Substitutions in a nanobody directed at ribonuclease M5

A glutamate projects from a helix of ribonuclease M5 from Bacillaceae, with a tyrosine and a histidine about one turn away on either side. This helix, with nearby loops and a second helix, forms the site for the nanobody (VHH) examined here. All structures and outcomes described are computed predictions, and none comes from an experiment.

Target sequence: MKIKEVIVVEGRDDTAKIRLAVNAETIETNGSAVNKETLMKIRHAQEKRGVIIFTDPDYPGERIRHIVDQAVPGCKHAFLTQDQARAKNPTNKSLGIEHATVEAIQQALADVYELTEAKESEIMKEDLIRHGLIGGRESSLRRSKLGELLQIGHTNGKQLLKRLSLFQITKEEFEAAMLKLEQEEENAEKIYCNTITDEGNIKET

Starting nanobody sequence: QVQLQESGGGLVQAGGSLRLSCAVSGIILSIKNMYWYRQAPGKQRELVAIISSGGDTHYADSAKGRFTISRDNTKNTVYLQMDNLKPEDTAVYYCNALTFLGSYWGQGTQVTVSS

Predicted structure:
């Protein structure tokens, strides 16, 4: 099972265990403190490939998870239960990914993809039809403009739904982009219009 | 989308008790962990207590033995029972829900412990 995202873990033993379960790259935080250098590595990984945060189901692990989540927007999260992370020897009370079975790790990572695909599937073919993105006279032009607004490129009507899912466009982002596109079409129909100048990426989403 | 609303804060004398509530709505099944955080004036927000969807709990050292996190799934509500309160527990308390795609915050409830 190949994982495209970089997996953020606490230490070397976690990396070793994850690599037994899946084909993935990791970033190790090496303890409860997540320094600025490590956060910059994680941010770069998120921008290039995406990040899954996968820490131990205990207080230090959850603290690390939230530090990274707050510092690097858009990371995904994988989870083990305490039962799945418990050492097999009853005298060893430690919790950790290193104690989990290969199957538990594979399922935790598969759960991330199942939930993400469900989120990515919020946009339905009916939404594309309703917005004139397929089956209409100007559907190709509207798809091209939408592709520019969302930075996903141009595609035909059948592939558009897959492209929106691939780039993880939410229904909220899709509807906001369509509203902006409709306003730009309305402004283009007028000889004169008030110009709204936006310099930030926040308004483009 | 997940929405959170805290309640139950207020003024209490040292040694007293309060129970905070966090009402949860929206896509509740996506939630894996629930958290209580607090932020005292001029300090960074700190993690106080954790409850997983499976019921496992964890606490900061400052909260162990005095605070109890619990959940009532029939009411979709998470509680923080705070006993033997001290002036240093004075803070805004925040509820947080974590999903596979990130976290959601409540607006906070003020707890003030007088000596």
């Amino acid at each position: 099972m190949k994982i495209k995202e970089v997996i953020v873990v606490e230490g070397r033993d976690d990396t070793a265990k994850i690599r037994l379960a899946v084909n993935a790259e990791t970033i190790e935080t090496n303890g409860s403190a997540v320094n600025k250098e490590t956060l910059m590595k994680i941010r770069h990984a998120q921008e290039k490939r995406g990040v899954i945060i996968f820490t131990d189901p205990d207080y230090p692990g959850e603290r690390i998870r939230h530090i990274v989540d707050q510092a690097v927007p858009g990371c995904k999260h994988a989870f083990l239960t305490q039962d799945q992370a418990r050492a097999k020897n009853p005298t060893n009370k430690s919790l950790g990914i290193e104690h989990a079975t290969v199957e538990a790790i594979q399922q935790a990572l598969a759960d991330v993809y199942e939930l993400t695909e469900a989120k990515e599937s919020e946009i339905m073919k009916e939404d594309l039809i309703r917005h004139g993105l397929i089956g209409g006279r100007e559907s190709s032009l509207r798809r091209s403009k939408l592709g520019e607004l969302l930075q996903i490129g141009h595609t035909n009507g059948k592939q558009l739904l897959k492209r929106l899912s691939l780039f993880q466009i939410t229904k909220e982002e899709f509807e906001a982009a369509m509203l902006k596109l409709e306003q730009e079409e309305e402004n283009a129909e007028k000889i004169y219009c008030n110009t709204i100048t936006d310099e930030g990426n926040i308004k483009e989403t | 989308q997940v929405q959170l609303q805290e309640s139950g804060g207020g003024l209490v004398q040292a040694g007293g008790s309060l129970r905070l509530s966090c009402a949860v709505s929206g896509i509740i099944l996506s939630i894996k962990n629930m958290y209580w955080y607090r932020q005292a004036p001029g300090k960074q927000r700190e993690l106080v207590a954790i409850i997983s969807s499976g019921g496992d709990t964890h606490y900061a050292d400052s909260a162990k033995g005095r605070f109890t996190i619990s959940r009532d799934n029939t009411k979709n509500t998470v509680y923080l029972q705070m006993d033997n309160l001290k002036p240093e527990d004075t803070a805004v308390y925040y509820c947080n829900a974590l999903t596979f795609l990130g976290s959601y915050w409540g607006q906070g409830t003020q707890v003030t412990v007088s000596s």

Residues are numbered sequentially along each chain, without an antibody numbering scheme. At the start, the target's glutamate, Glu62, forms hydrogen bonds with Asn33 and Tyr35 of the binder's CDR1. CDR2 lies against target Pro57 to Tyr59 and Gln82, while CDR3 reaches target His77, Phe79 and the helix bearing Leu115. Framework residues meet the first helix from Tyr59 to Gln70. Each step is compared with the baseline, the best design up to that point.

The first step, Tyr35Met/Leu101Phe, greatly reduces predicted binding. Binder Tyr35 had hydrogen-bonded to target Glu62 and rested against His66, and methionine offers neither its hydroxyl nor its ring. Leu101, in CDR3, had only grazed the target around Lys76. No reliable pose emerges for the variant, so the damage cannot be traced to particular contacts.

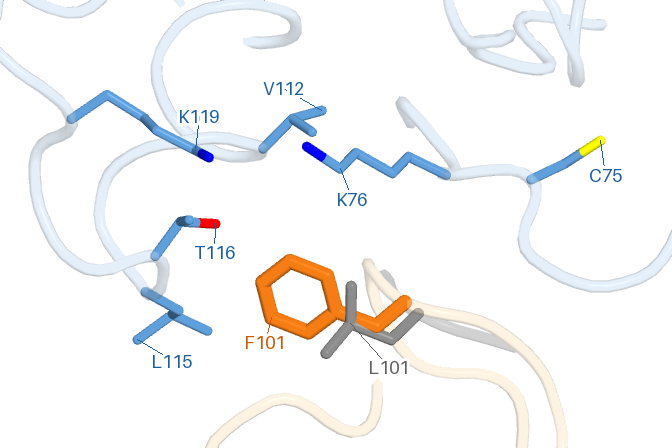
Leu101Phe beside target Cys75, Lys76, Val112, Leu115, Thr116 and Lys119, with the old side chain gray, the new one orange and target residues blue. Here and below, any dashes link polar atoms that lie close in one sampled model; the text follows the consensus of the predictions, so the two can differ.

With Tyr35Trp/Phe100Ile, predicted binding is improved. Binder Ile100 keeps the backbone hydrogen bond to target His77 and the packing against Phe79, Asp111 and Leu115, and it also reaches Val112. A branched aliphatic side chain may fit this largely nonpolar patch better than a flat ring. Trp35 stays against target His66 but gives up the bond to Glu62, and some contacts with Tyr59 and Gln82 lapse. Both substitutions enter the baseline, with their separate contributions unknown.

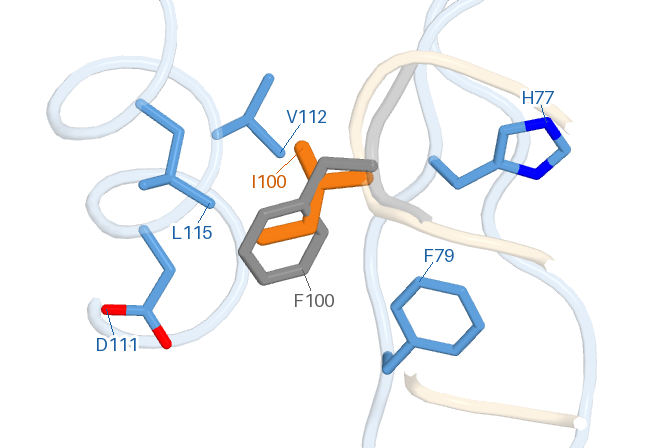
Phe100Ile among target His77, Phe79, Asp111, Val112 and Leu115.

Lys32Leu/Asp56His leaves predicted binding much reduced. In the baseline, Lys32 of CDR1 lies against target Phe79, as the long hydrocarbon stem of lysine allows, while Asp56 of CDR2 scarcely meets Gln82. The variant cannot be placed on the target with confidence, which leaves open whether the shorter leucine or the bulkier histidine is responsible.

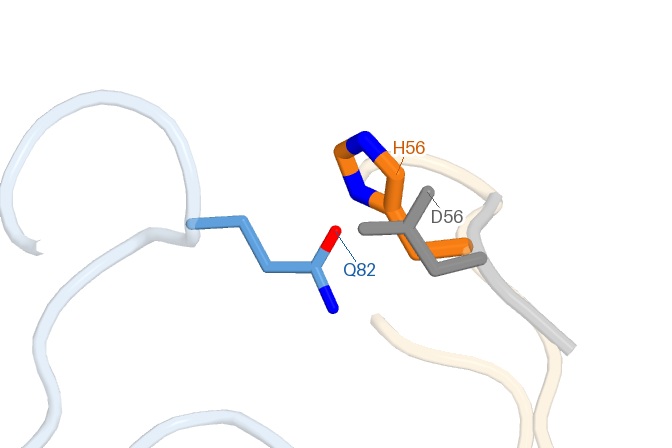
Asp56His next to target Gln82.

The step Lys32Arg/Ile50Pro/Gly102Ser sharply reduces predicted binding. The pose shifts, and Arg32, despite keeping the positive charge, loses target Phe79, as does binder Leu98. In CDR2, Pro50 touches target Glu62 where isoleucine had touched Tyr59, and proline may also strain the strand. Ser102 in CDR3 makes no lasting contact where glycine made only faint ones. Binder Trp35 leaves target His66 and bonds to Glu62, while Asn33 loses its bond there.

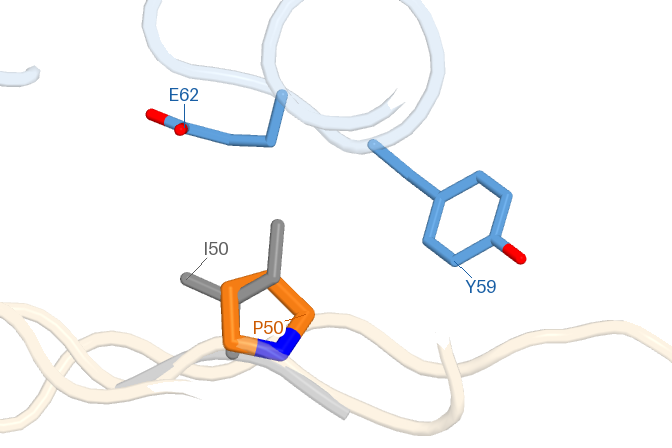
Ile50Pro near target Tyr59 and Glu62, with the old binder superposed on the new pose.

Predicted binding is greatly improved by Trp35Tyr/Asp56Ser/Leu98Met. The restored binder Tyr35 bonds to target Glu62 again, and the small Ser56 bonds to Gln82. In CDR3, Met98 retains leucine's contacts with target Arg65, His77 and Phe79 and adds His66 and Asp69, suggesting that a flexible, unbranched chain follows the surface between helix and loop more closely. Binder Leu101 also settles against target Lys76, and Trp105 bonds to Gln70. All three substitutions join Ile100 in the baseline.

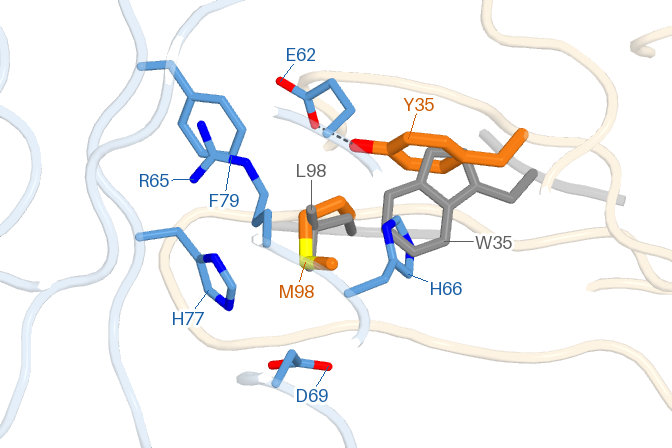
Leu98Met and Trp35Tyr with target Glu62, Arg65, His66, Asp69, His77 and Phe79.

Lys32Val/Ser52Tyr brings a large reduction in predicted binding. In CDR2, Ser52 had no stable contact, whereas tyrosine bonds to the backbone of target Pro57 and lies against Pro57 and Gln82. However, the pose moves: Val32 does not reach target Phe79, binder Met98 leaves His77 and Phe79, and Asn33 releases Glu62. The new contacts on one side apparently fail to offset losses on the other.

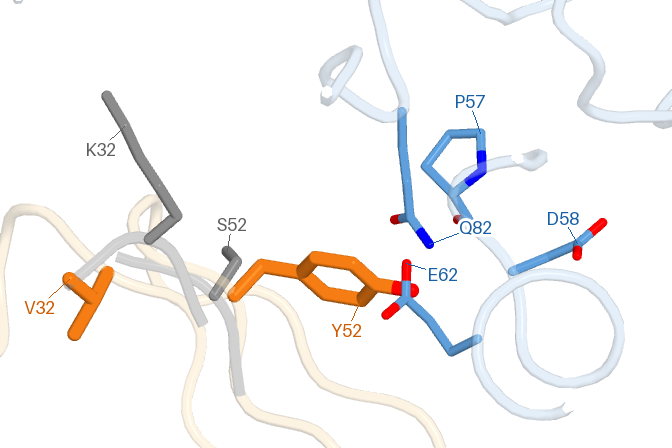
Ser52Tyr and Lys32Val, with target Pro57, Asp58, Glu62 and Gln82 drawn and the old binder overlaid on the new pose.

Under Ser52Tyr/Ile100Arg, predicted binding is also strongly reduced. Binder Tyr52 contacts target Pro57, Asp58 and Gln82 and bonds to the backbone of Tyr59. Arg100 preserves the backbone bond to target His77 but loses Val112, and it brings a charge into a patch that may prefer hydrocarbon. Binder Lys32, though retained, comes away from target Phe79, and Asn33 from Glu62.

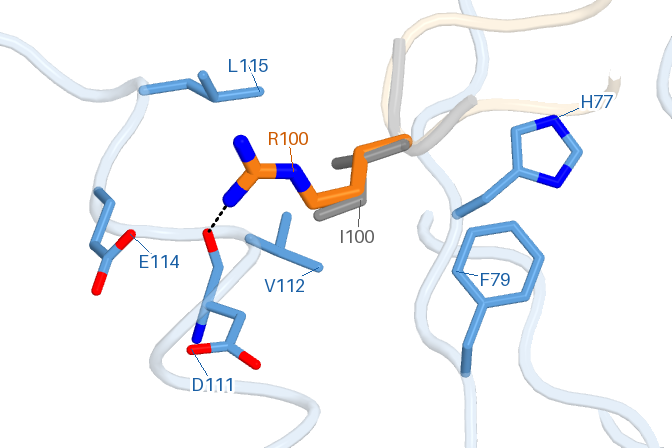
Ile100Arg among target His77, Phe79, Asp111, Val112, Glu114 and Leu115.

Lys32Val/Ile100Arg reduces predicted binding by a wide margin. Val32 again lacks the contact with target Phe79. Arg100 keeps target His77, Phe79 and Val112 but exchanges Asp111 and Leu115 for Phe167, and its neighbor Leu101 slips off Lys76. Tyr52 is absent here, so a large loss does not require it.

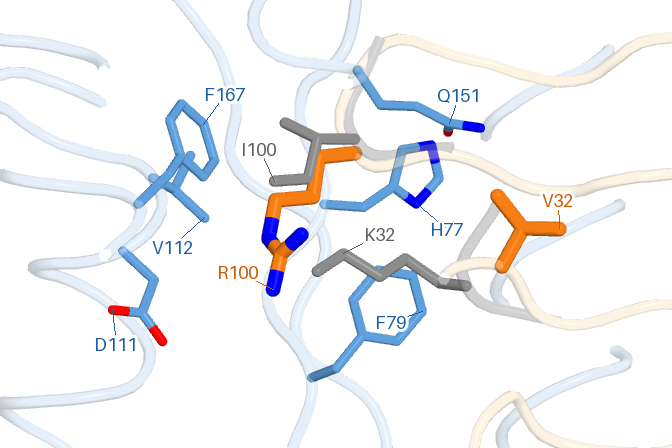
Ile100Arg and Lys32Val, with target His77, Phe79, Asp111, Val112, Gln151 and Phe167 drawn and the old binder overlaid on the new pose.

When they are combined as Lys32Val/Ser52Tyr/Ile100Arg, predicted binding is again greatly reduced. Arg100 now forms a salt bridge with target Asp111, and Tyr52 lies against Pro57, Glu62 and Gln82. Yet Arg100 lacks target Leu115, Val32 lacks Phe79, and binder Asn33 and Trp105 lose their hydrogen bonds. An exposed ion pair competes with water and may be poor compensation for close packing.

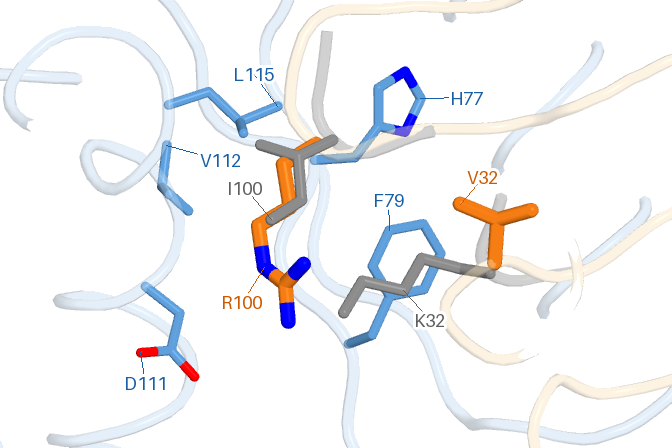
Ile100Arg and Lys32Val, shown with target His77, Phe79, Asp111, Val112 and Leu115.

For Tyr35Trp/Ile50Val, predicted binding is reduced. Trp35 touches target Glu62 and His66 without making tyrosine's hydrogen bond, and Val50, one carbon smaller than isoleucine, keeps Tyr59 but loses Glu62. Both substitutions thus loosen the hold on the glutamate. Trp35 belonged to an earlier improvement, which hints that the gain then came from Ile100, although the backgrounds differ.

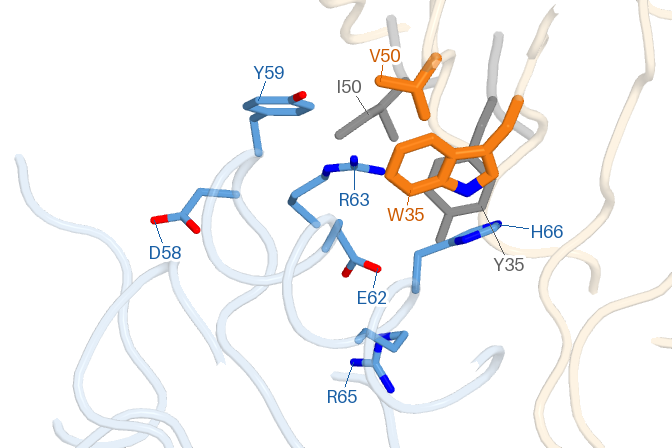
Tyr35Trp and Ile50Val facing target Asp58, Tyr59, Glu62, Arg63, Arg65 and His66.

A steep reduction in predicted binding follows Tyr35Phe/Thr99His. Without the hydroxyl, binder Phe35 cannot bond to target Glu62 and rests against His66 instead. In CDR3, His99 only brushes target His77 and Phe79, as threonine did. The lost bond is a plausible cause, but the contacts may not reveal the whole cost of the larger residue at 99.

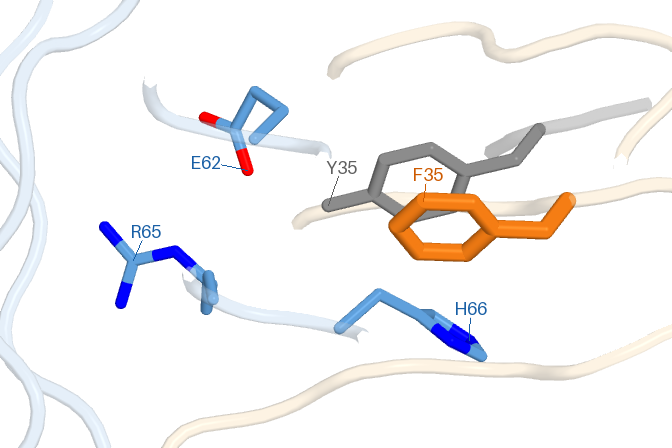
Tyr35Phe with target Glu62, Arg65 and His66.

Ser52Tyr/His58Asp improves predicted binding. Binder Tyr52 bonds to the backbone of target Pro57 and Asp58 and lies against Pro57, Glu62 and Gln82. At binder position 58, histidine had merely leaned on target Asp58 and Tyr59, whereas aspartate bonds to the Tyr59 backbone and to Gln82. Binder Asn33 loses its bond to Glu62, which appears tolerable. The earlier Tyr52 designs all carried Val32 or Arg100, so their losses may stem from those residues, or the tyrosine may need aspartate beside it. Both substitutions pass into the baseline.

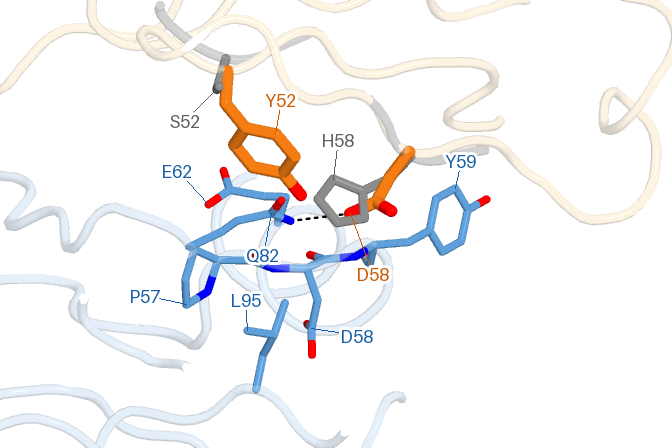
His58Asp and Ser52Tyr with target Pro57, Asp58, Tyr59, Glu62, Gln82 and Leu95.

With Tyr35His/Asp58Arg, predicted binding is reduced. Binder His35 still bonds to target Glu62, but the smaller ring no longer packs against Glu62 or His66. Binder Arg58 loses aspartate's hydrogen bonds and only skims target Tyr59, Gln82 and Leu95, consistent with a position that needs a short acceptor. In CDR3, Asn96 loses a baseline bond to target His66, and Met98 withdraws from His66 and Asp69.

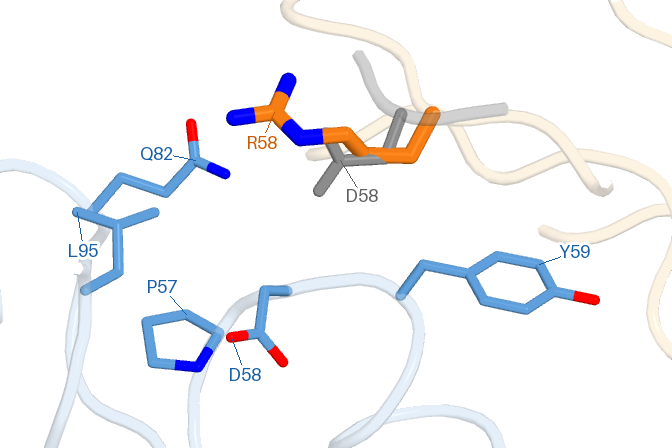
Asp58Arg in the binder, near target Pro57, Asp58, Tyr59, Gln82 and Leu95.

Tyr35Arg/Tyr52Lys/Asp58Ile reduces predicted binding severely. Binder Arg35 makes a salt bridge with target Glu62 but comes close to the like charge of Arg65, which probably offsets the attraction. Lys52 keeps a bond to the backbone of target Pro57 but none of tyrosine's packing. Binder Ile58 touches target Asp58 and Tyr59, yet its hydrocarbon side chain cannot replace aspartate's hydrogen bonds.

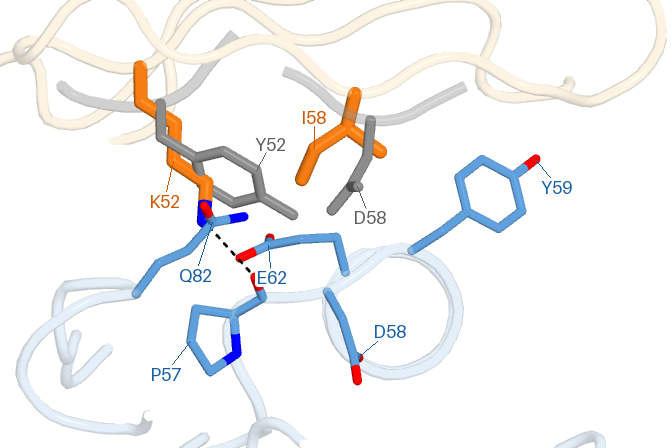
Tyr52Lys and Asp58Ile in the binder, with target Pro57, Asp58, Tyr59, Glu62 and Gln82.

Predicted binding is heavily reduced by Asn33Lys/Asn96Trp. Where Asn33 was barely engaged, lysine touches target Phe79 and forms a salt bridge with Glu62. Trp96 trades asparagine's hydrogen bond to target His66 for packing against His66 and Asp69. Meanwhile binder Tyr35 loses His66, Leu47 loses Arg63, and Tyr52 loses its bond to the backbone of target Asp58. The larger side chains may crowd an interface that already fits closely.

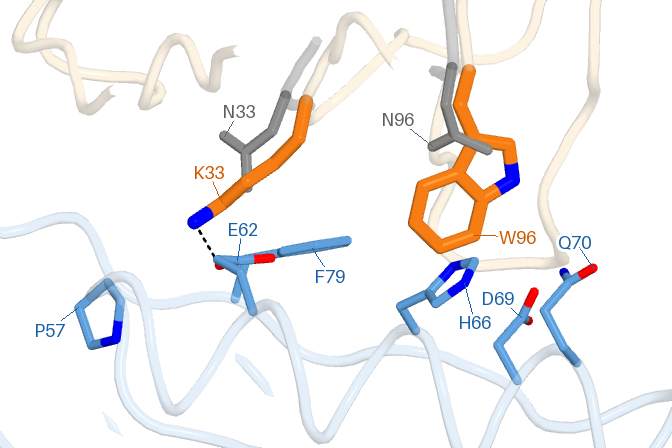
Asn33Lys and Asn96Trp with target Pro57, Glu62, His66, Asp69, Gln70 and Phe79.

After Tyr35Phe/Ser103Asn, predicted binding is reduced. Binder Phe35 preserves the packing against target Glu62 and His66 but lacks the hydrogen bond. In CDR3, Ser103 had bonded to target Asp69 and Gln70, and asparagine keeps only Asp69. Binder Tyr52 rearranges, and Lys32 leaves target Phe79. The missing polar contacts offer a likely explanation, without showing which substitution matters more.

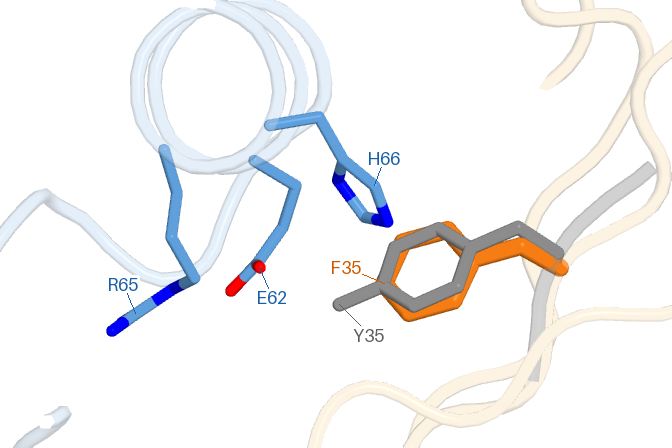
Tyr35Phe alongside target Glu62, Arg65 and His66.

The best design overall carries Ser52Tyr/Asp56Ser/His58Asp/Leu98Met/Phe100Ile. Its predicted binding is greatly improved over the start, and its interface is modelled with confidence.

Final nanobody sequence: QVQLQESGGGLVQAGGSLRLSCAVSGIILSIKNMYWYRQAPGKQRELVAIIYSGGSTDYADSAKGRFTISRDNTKNTVYLQMDNLKPEDTAVYYCNAMTILGSYWGQGTQVTVSS

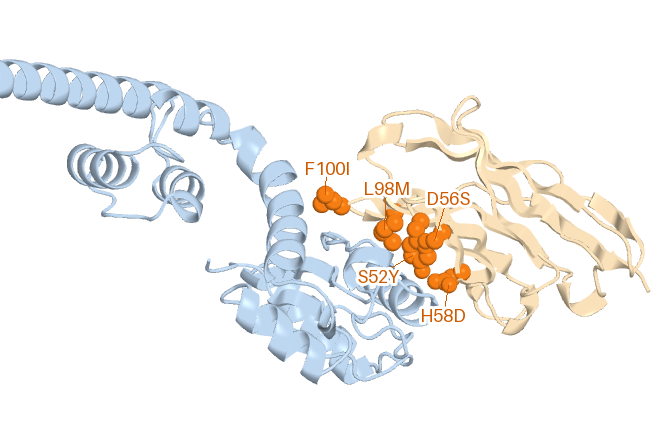
The whole final complex, with the target pale blue, the binder pale orange and side chains that differ from the start as orange spheres.

Since no substitution was tried alone, the preferences of this target are inferences. Along its first helix, the predictions favor tyrosine at binder position 35, able both to pack and to bond to Glu62, with Ile50 nearby. Compact polar residues at binder positions 96 and 103 bond to target His66, Asp69 and Gln70, supported by framework Tyr37 and Trp105, while Leu47 covers Tyr59. Around target Pro57 to Tyr59 and Gln82, they favor Tyr52 together with the short, polar Ser56 and Asp58 of the binder. Around target His77 and Phe79, they favor Lys32, a flexible Met98 and an aliphatic Ile100 that holds its backbone bond to His77 while reaching Val112 and Leu115.

The predictions disfavor replacing binder Lys32, placing proline or valine at 50, or adding bulk at 33 and 96 together. They also weigh against new positive charges at 33, 35, 52, 58 and 100: every design carrying one has reduced predicted binding, even when a salt bridge forms.